Designing a minibinder against Legionella PdaC

The target is the peptidoglycan-N-acetylmuramic acid deacetylase PdaC from Legionella.

Target sequence: MQKWLSGLIALIIFAVNPVWAESPTTVTIKKETPTFDLDIKYPQGFANRNIDKVIKAFIDETQQADSNPDASTASTSGKNSLYIDYKLPFQNEKAVSLLFTVSVYSGGAHPNNTVKTFNFIEGQEITLADVFKPESPYLSQIAKVSRAAILEKKLSDEKWVITGTEPTADNYRNWNFTKDGIAIVFDTYQVAAYVYGPQTVEIPRSKLANWLRPEIAKVLWGTQ

Starting binder: MELTEQEKINAVGAKYMKEIQKIIRERGLASSLEERDELKQEFVKLAENEEEAYYLRKFFEEHY

Predicted structure:
Amino acid sequence: MQKWLSGLIALIIFAVNPVWAESPTTVTIKKETPTFDLDIKYPQGFANRNIDKVIKAFIDETQQADSNPDASTASTSGKNSLYIDYKLPFQNEKAVSLLFTVSVYSGGAHPNNTVKTFNFIEGQEITLADVFKPESPYLSQIAKVSRAAILEKKLSDEKWVITGTEPTADNYRNWNFTKDGIAIVFDTYQVAAYVYGPQTVEIPRSKLANWLRPEIAKVLWGTQ
Amino acid sequence: MELTEQEKINAVGAKYMKEIQKIIRERGLASSLEERDELKQEFVKLAENEEEAYYLRKFFEEHY
Repeated sequence: MQKWLSGLIALIIFAVNPVWAESPTTVTIKKETPTFDLDIKYPQGFANRNIDKVIKAFIDETQQADSNPDASTASTSGKNSLYIDYKLPFQNEKAVSLLFTVSVYSGGAHPNNTVKTFNFIEGQEITLADVFKPESPYLSQIAKVSRAAILEKKLSDEKWVITGTEPTADNYRNWNFTKDGIAIVFDTYQVAAYVYGPQTVEIPRSKLANWLRPEIAKVLWGTQ
Repeated sequence: MELTEQEKINAVGAKYMKEIQKIIRERGLASSLEERDELKQEFVKLAENEEEAYYLRKFFEEHY
């Protein structure tokens, strides 16, 4: 696999599926200067154009807000940088699930790393709550499964894990559809020290079946 | 006036920051206690002497 060269223009001819209007392609923005490294990869070309719009807005906001690398933090300890990459954990005819990783260095002992997820059904962004029947105990059940899974990894003391897995909307803000259910993505520091990065718990749909909205489950995984 | 322990930790971090960033970029983060310890040893191997090795270990434990 070849790294892209440097420069401001990132849209390269060798994208692997350029003729499929429904398949996304990766847009690359890469810039290297003596004081700044920028390396951004994000998808565009989804069949539903609202997905493209939401993703582009996220990329633009991240570049503006979070450490435009030539700015305020002239540091003697290292070069400033912004790195963004993505994964596409799930896509079918009607649904798209994306995971972004954002890494910003502006001085200090290490970069600040965060994740951001997006989940779309028919081009509309949905929340974790939207997946489940009204008034279901989905969040406490997801928290129970997630807490047990993270504790089993034995990376962090129990108090840290309990706090990071409490059943609040904010603690479960990052999640993805998967082929077999959902994944919860706990951000850097949320349930473990920096060195371990984000932590993912995959929850099979069988553990959520009582609370899933049938119409959502059908769209994602078909009848069952 | 002698450097404090914290100032010595900060100094080795600053001295080796580019090499540390390269290690993380190329190797990635850890997925287990064993991998964390291996990564810590990669930092410590940057040291030019035993004093630097001691403070690089402390730097890792403080920030990672």

All structures and binding effects here are computed predictions, and experiments might show otherwise.

1. Problem: What verdict would you give the binder's Ala30→Pro substitution? Solution: Unfavourable; predicted binding falls sharply. Ala30, in a loop, makes a backbone hydrogen bond with target Val195. Proline rests against target Val195 and Tyr196 but loses that bond, plausibly because it has no amide hydrogen. The starting binder remains the working design.

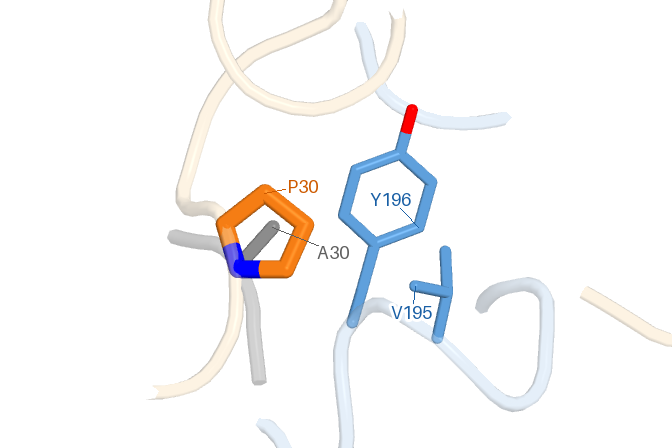
Ala30→Pro beside target Val195 and Tyr196, with the old side chain gray, the new orange and target residues blue. Only one of the repeated predictions is pictured each time, with dashes for its possible hydrogen bonds; the text follows the consensus of the predictions, so the two can differ.

2. Problem: Does Tyr64→Trp, at the binder's tail, improve binding, or is it a liability? Solution: Neither; it is predicted to be neutral. Tryptophan keeps the packing against target His110, Tyr194 and Val195, and the backbone bond with Val195. An added hydrogen bond to target Ala109's backbone brings no evident benefit, and Tyr64 stays.

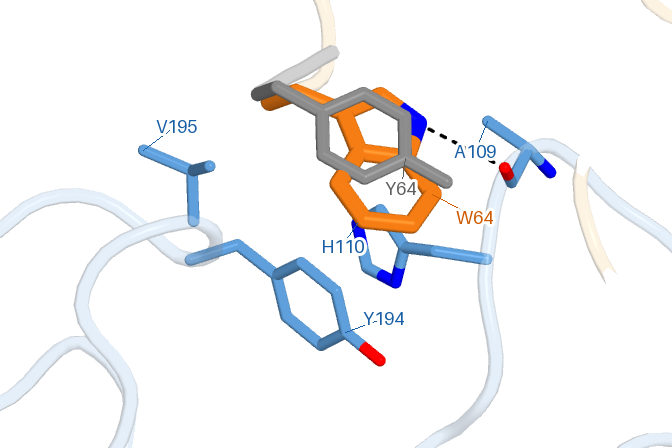
Tyr64→Trp beside target Ala109, His110, Tyr194 and Val195.

3. Problem: Does Leu29→Phe with Tyr64→Trp strengthen binding? Solution: Yes, predicted binding strengthens. Loop residue Leu29 meets only target Val195, whereas phenylalanine's broad ring reaches target Asn113 and the stretch from Tyr194 to Pro198. Since Tyr64→Trp alone is neutral, Phe29 probably drives the gain, at least alongside tryptophan. Both enter the working design.

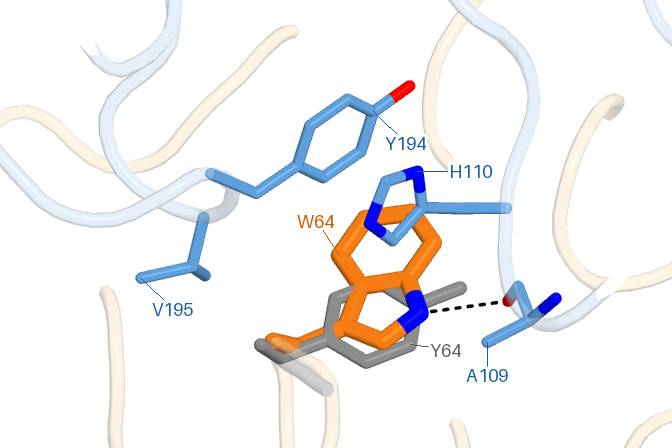
Tyr64→Trp among target Ala109, His110, Tyr194 and Val195.

4. Problem: Does the Arg25→Thr, Arg36→Tyr variant outperform the working design? Solution: No, it is predicted to underperform badly, with no reliable placement on the target. Arg25 in helix 1 normally lies against target Tyr83, and Arg36 in helix 2 against target Val195 and Tyr196. Losing either long side chain could be responsible.

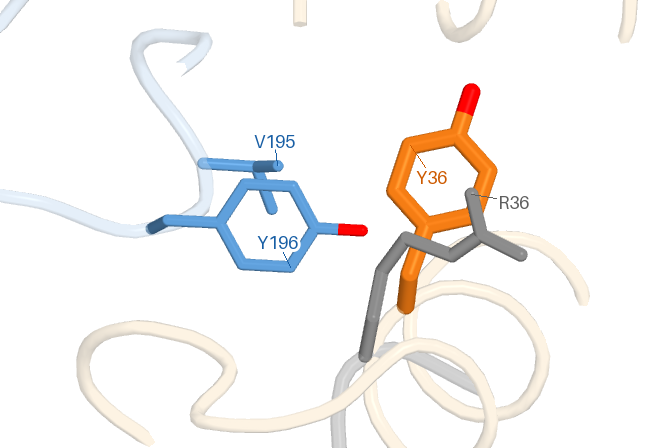
Arg36→Tyr with target Val195 and Tyr196.

5. Problem: With Phe29→Leu and Ser32→Phe, does the binder hold on any differently? Solution: Yes, its modelled hold is far weaker, and no dependable bound arrangement emerges. The binder loop loses a well-packed ring and gains bulk where serine only grazes target Leu155 and Tyr196. Either change might hurt.

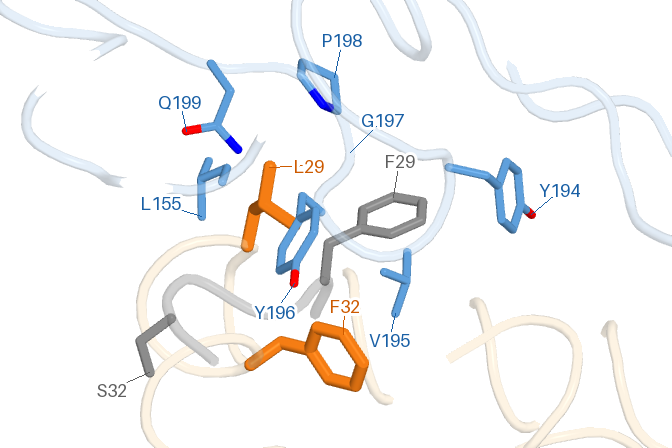
Phe29→Leu and Ser32→Phe with target Leu155 and Tyr194 through Gln199.

6. Problem: Relative to the working design, is the Ala30→Pro, Leu33→Val variant tighter or looser? Solution: Tighter, by prediction. Proline again gives up the bond with target Val195, but its backbone now bonds to target Gln199. Binder position 33 stays peripheral. Phe29 may make the loop more hospitable to proline, though Val33 could contribute. Both substitutions are carried forward.

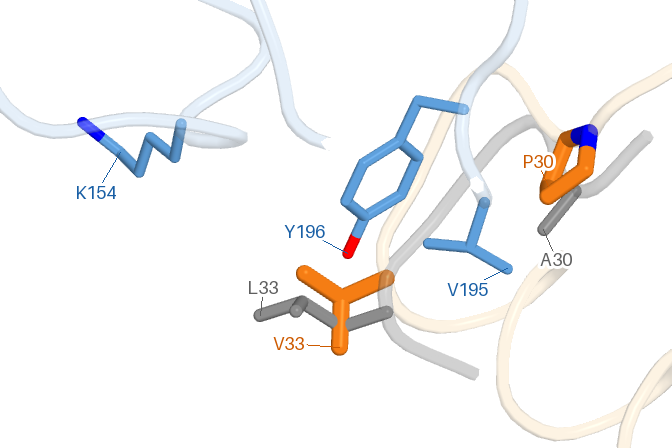
Ala30→Pro and Leu33→Val with target Lys154, Val195 and Tyr196.

7. Problem: What verdict would you give Gln21→Asn with Phe60→Leu? Solution: Unfavourable; computed binding drops steeply. In helix 1, asparagine loses glutamine's hydrogen bond to target Ser81. In helix 3, leucine loses phenylalanine's packing against target Val195. Both replacements may be too short.

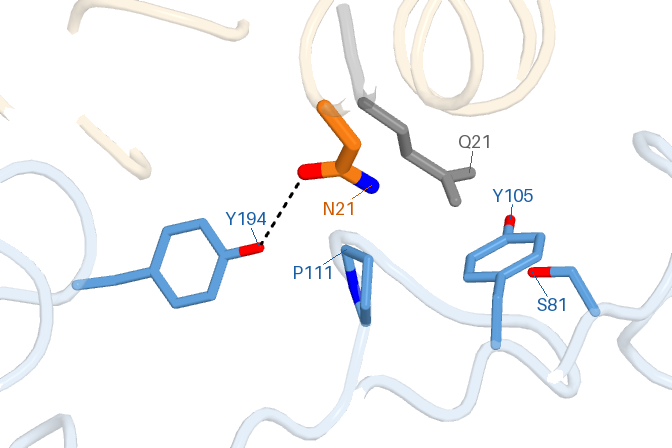
Gln21→Asn with target Ser81, Tyr105, Pro111 and Tyr194.

8. Problem: Does Arg25→Asn with Val33→Lys improve binding, or is it a liability? Solution: It is a major predicted liability, leaving the binder's position uncertain. Asparagine may fall short of target Tyr83, while lysine brings positive charge near target Lys154.

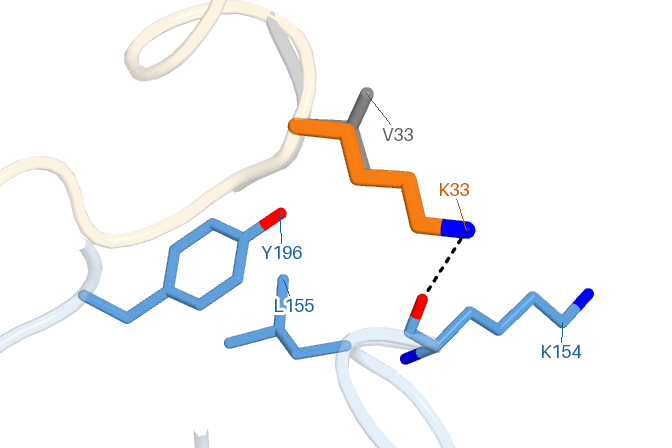
Val33→Lys with target Lys154, Leu155 and Tyr196.

9. Problem: Does Phe29→Leu with Trp64→Tyr strengthen binding? Solution: No, predicted binding gets much weaker. Leu29 retains only target Tyr196, Tyr64 loses target His110, and binder Gln21 and Arg25 lose their partners too. The larger rings may together steady the wider interface.

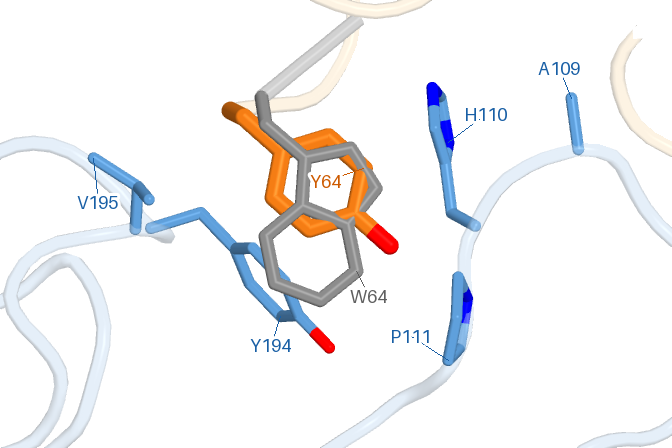
Trp64→Tyr with target Ala109, His110, Pro111, Tyr194 and Val195.

10. Problem: Does the Gln21→Ala, Leu39→Gly variant outperform the working design? Solution: No, its modelled binding is far poorer. Alanine cannot make glutamine's hydrogen bond to target Ser81, and the binder shifts. Leu39 has little target contact, but flexible glycine could destabilize helix 2.

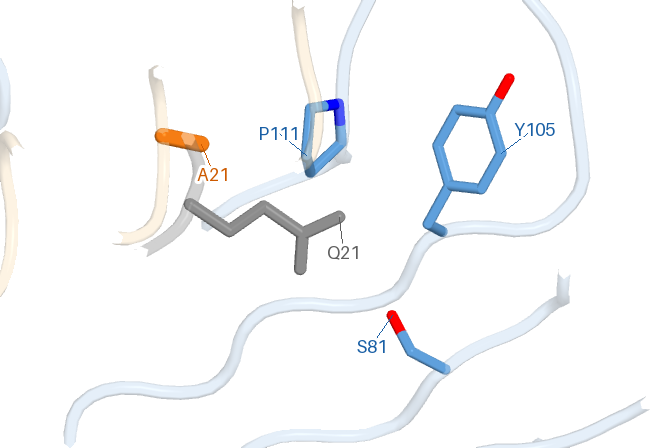
Gln21→Ala with target Ser81, Tyr105 and Pro111.

11. Problem: If we swap in Arg25→His and Phe60→Gln, does the binder's hold change? Solution: Yes, it is predicted to loosen greatly. Histidine leaves target Tyr83 and only brushes target Asp85, while polar glutamine abandons the hydrophobic contact with target Val195. The binder moves, perhaps because of these lost supports.

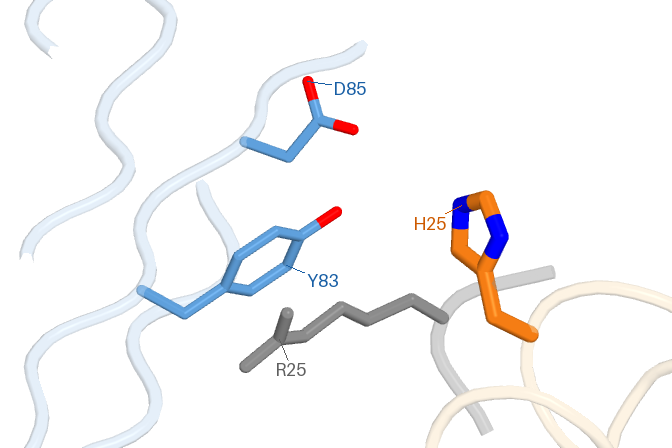
Arg25→His with target Tyr83 and Asp85.

12. Problem: Is the Ala14→Gly, Val33→Lys variant tighter or looser than the working design? Solution: Looser, as modelled. Glycine removes the methyl group resting on target Ser77 and may soften helix 1. Lysine remains peripheral near target Lys154, where repulsion is possible. Binder Phe29 also loses target Asn113 and Tyr194.

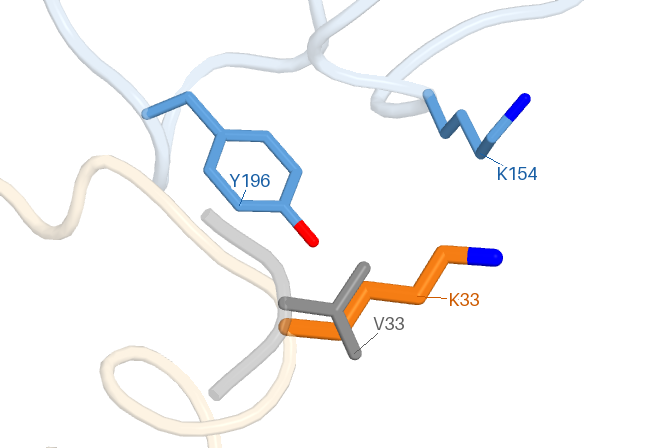
Val33→Lys with target Lys154 and Tyr196.

13. Problem: What verdict would you give Pro30→Ser? Solution: Unfavourable; expected binding goes far down. Serine restores the backbone bond with target Val195 but loses the one to target Gln199. In this setting, proline's rigidity and contacts appear to be worth more than the recovered bond.

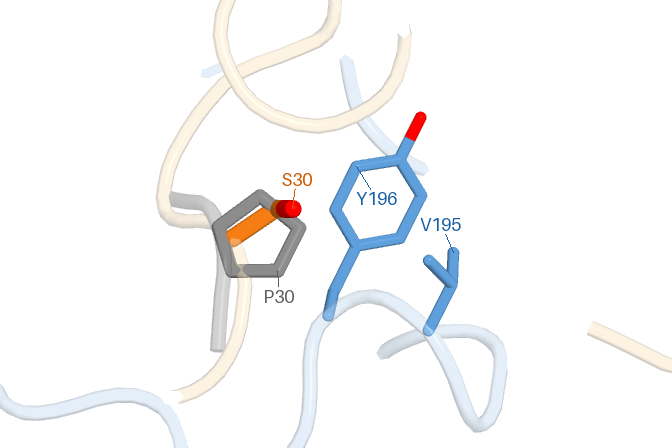
Pro30→Ser with target Val195 and Tyr196.

14. Problem: Does Phe59→Tyr improve binding, or is it a liability? Solution: It improves predicted binding. Phe59, in helix 3, leans on target Ala109, whereas tyrosine hydrogen-bonds to that residue's backbone. The added hydroxyl probably explains the gain, although binder Trp64 gives up its own bond there. Tyr59 joins the working design.

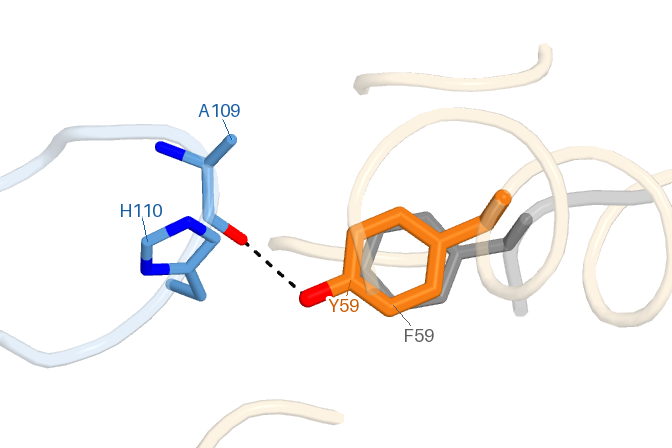
Phe59→Tyr with target Ala109 and His110.

15. Problem: Does Lys18→Gln with Arg36→Ser strengthen binding? Solution: No, computed binding weakens greatly. In helix 1, uncharged glutamine cannot keep lysine's salt bridge with target Asp37. Small Ser36 retains target Tyr196 but loses target Val195. Either loss could account for the decline.

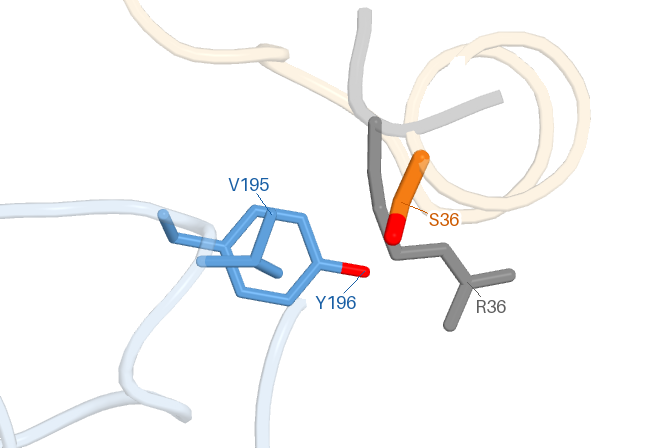
Arg36→Ser with target Val195 and Tyr196.

16. Problem: Does the Met17→Pro, Trp64→Tyr variant outperform the working design? Solution: No, it falls far behind in predicted binding. Proline loses methionine's packing against target Tyr105 and Pro111 and may distort helix 1. Tyr64 preserves tryptophan's contacts, which casts suspicion on proline without isolating it.

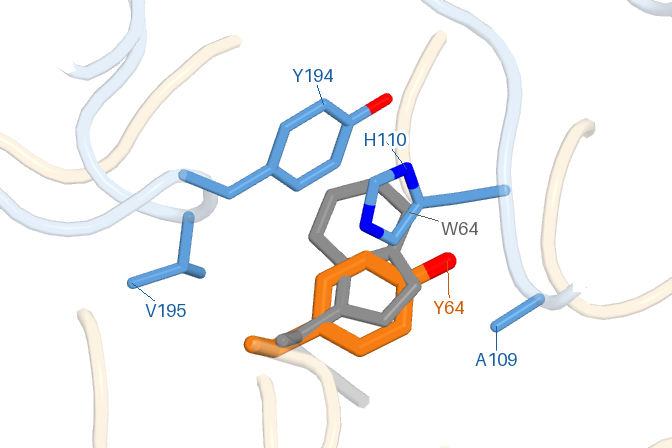
Trp64→Tyr with target Ala109, His110, Tyr194 and Val195.

17. Problem: With Phe29→Tyr and Trp64→Phe, does the binder hold on differently? Solution: Yes, its predicted hold is much weaker. Tyr29 hydrogen-bonds to target Asn113 instead of packing there, Phe64 keeps the tail's contacts, and binder Pro30 loses its bond to target Gln199. These modest changes do not fully explain the drop.

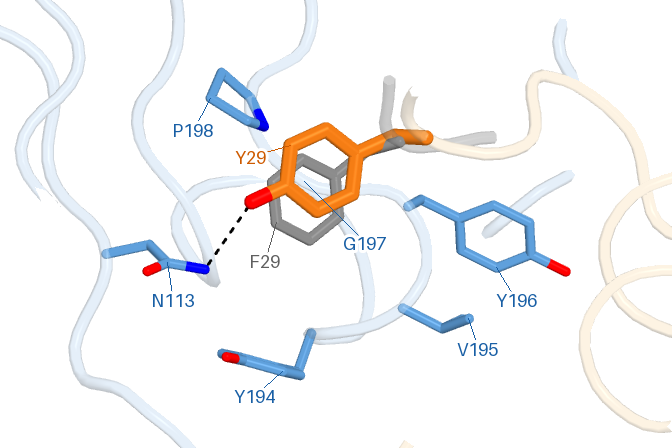
Phe29→Tyr with target Asn113 and Tyr194 through Pro198.

The best design overall is variant 14, which carries Leu29→Phe, Ala30→Pro, Leu33→Val, Phe59→Tyr and Tyr64→Trp. It is predicted to bind far better than the starting binder, with a confidently modelled interface.

Final binder: MELTEQEKINAVGAKYMKEIQKIIRERGFPSSVEERDELKQEFVKLAENEEEAYYLRKYFEEHW

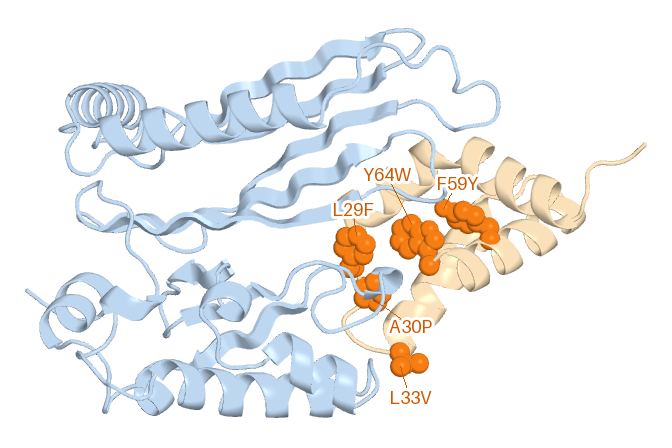
The final complex, with the target pale blue, the binder pale orange and side chains that differ from the start as orange spheres.

The predictions favor a binder that covers the target from Tyr194 to Gln199 with rings and long side chains. Binder Phe29 supplies broad aromatic packing, supported by Arg36, Phe60 and Trp64. Pro30 is favored alongside Phe29, Val33 and Trp64, but not in the starting binder. At binder position 59, they favor a tyrosine that can bond to target Ala109's backbone.

Along the binder's first helix, the favored design sets small Ala14 against target Ser77, hydrophobic Met17 against target Tyr105 and Pro111, positive Lys18 against target Asp37, polar Gln21 against target Ser81, and long Arg25 against target Tyr83.

The predictions disfavor shortening these contact residues, placing glycine or proline within the helices, and using leucine or tyrosine at binder position 29 or lysine at 33. These cautions come from paired substitutions, so the cost of each change alone remains uncertain.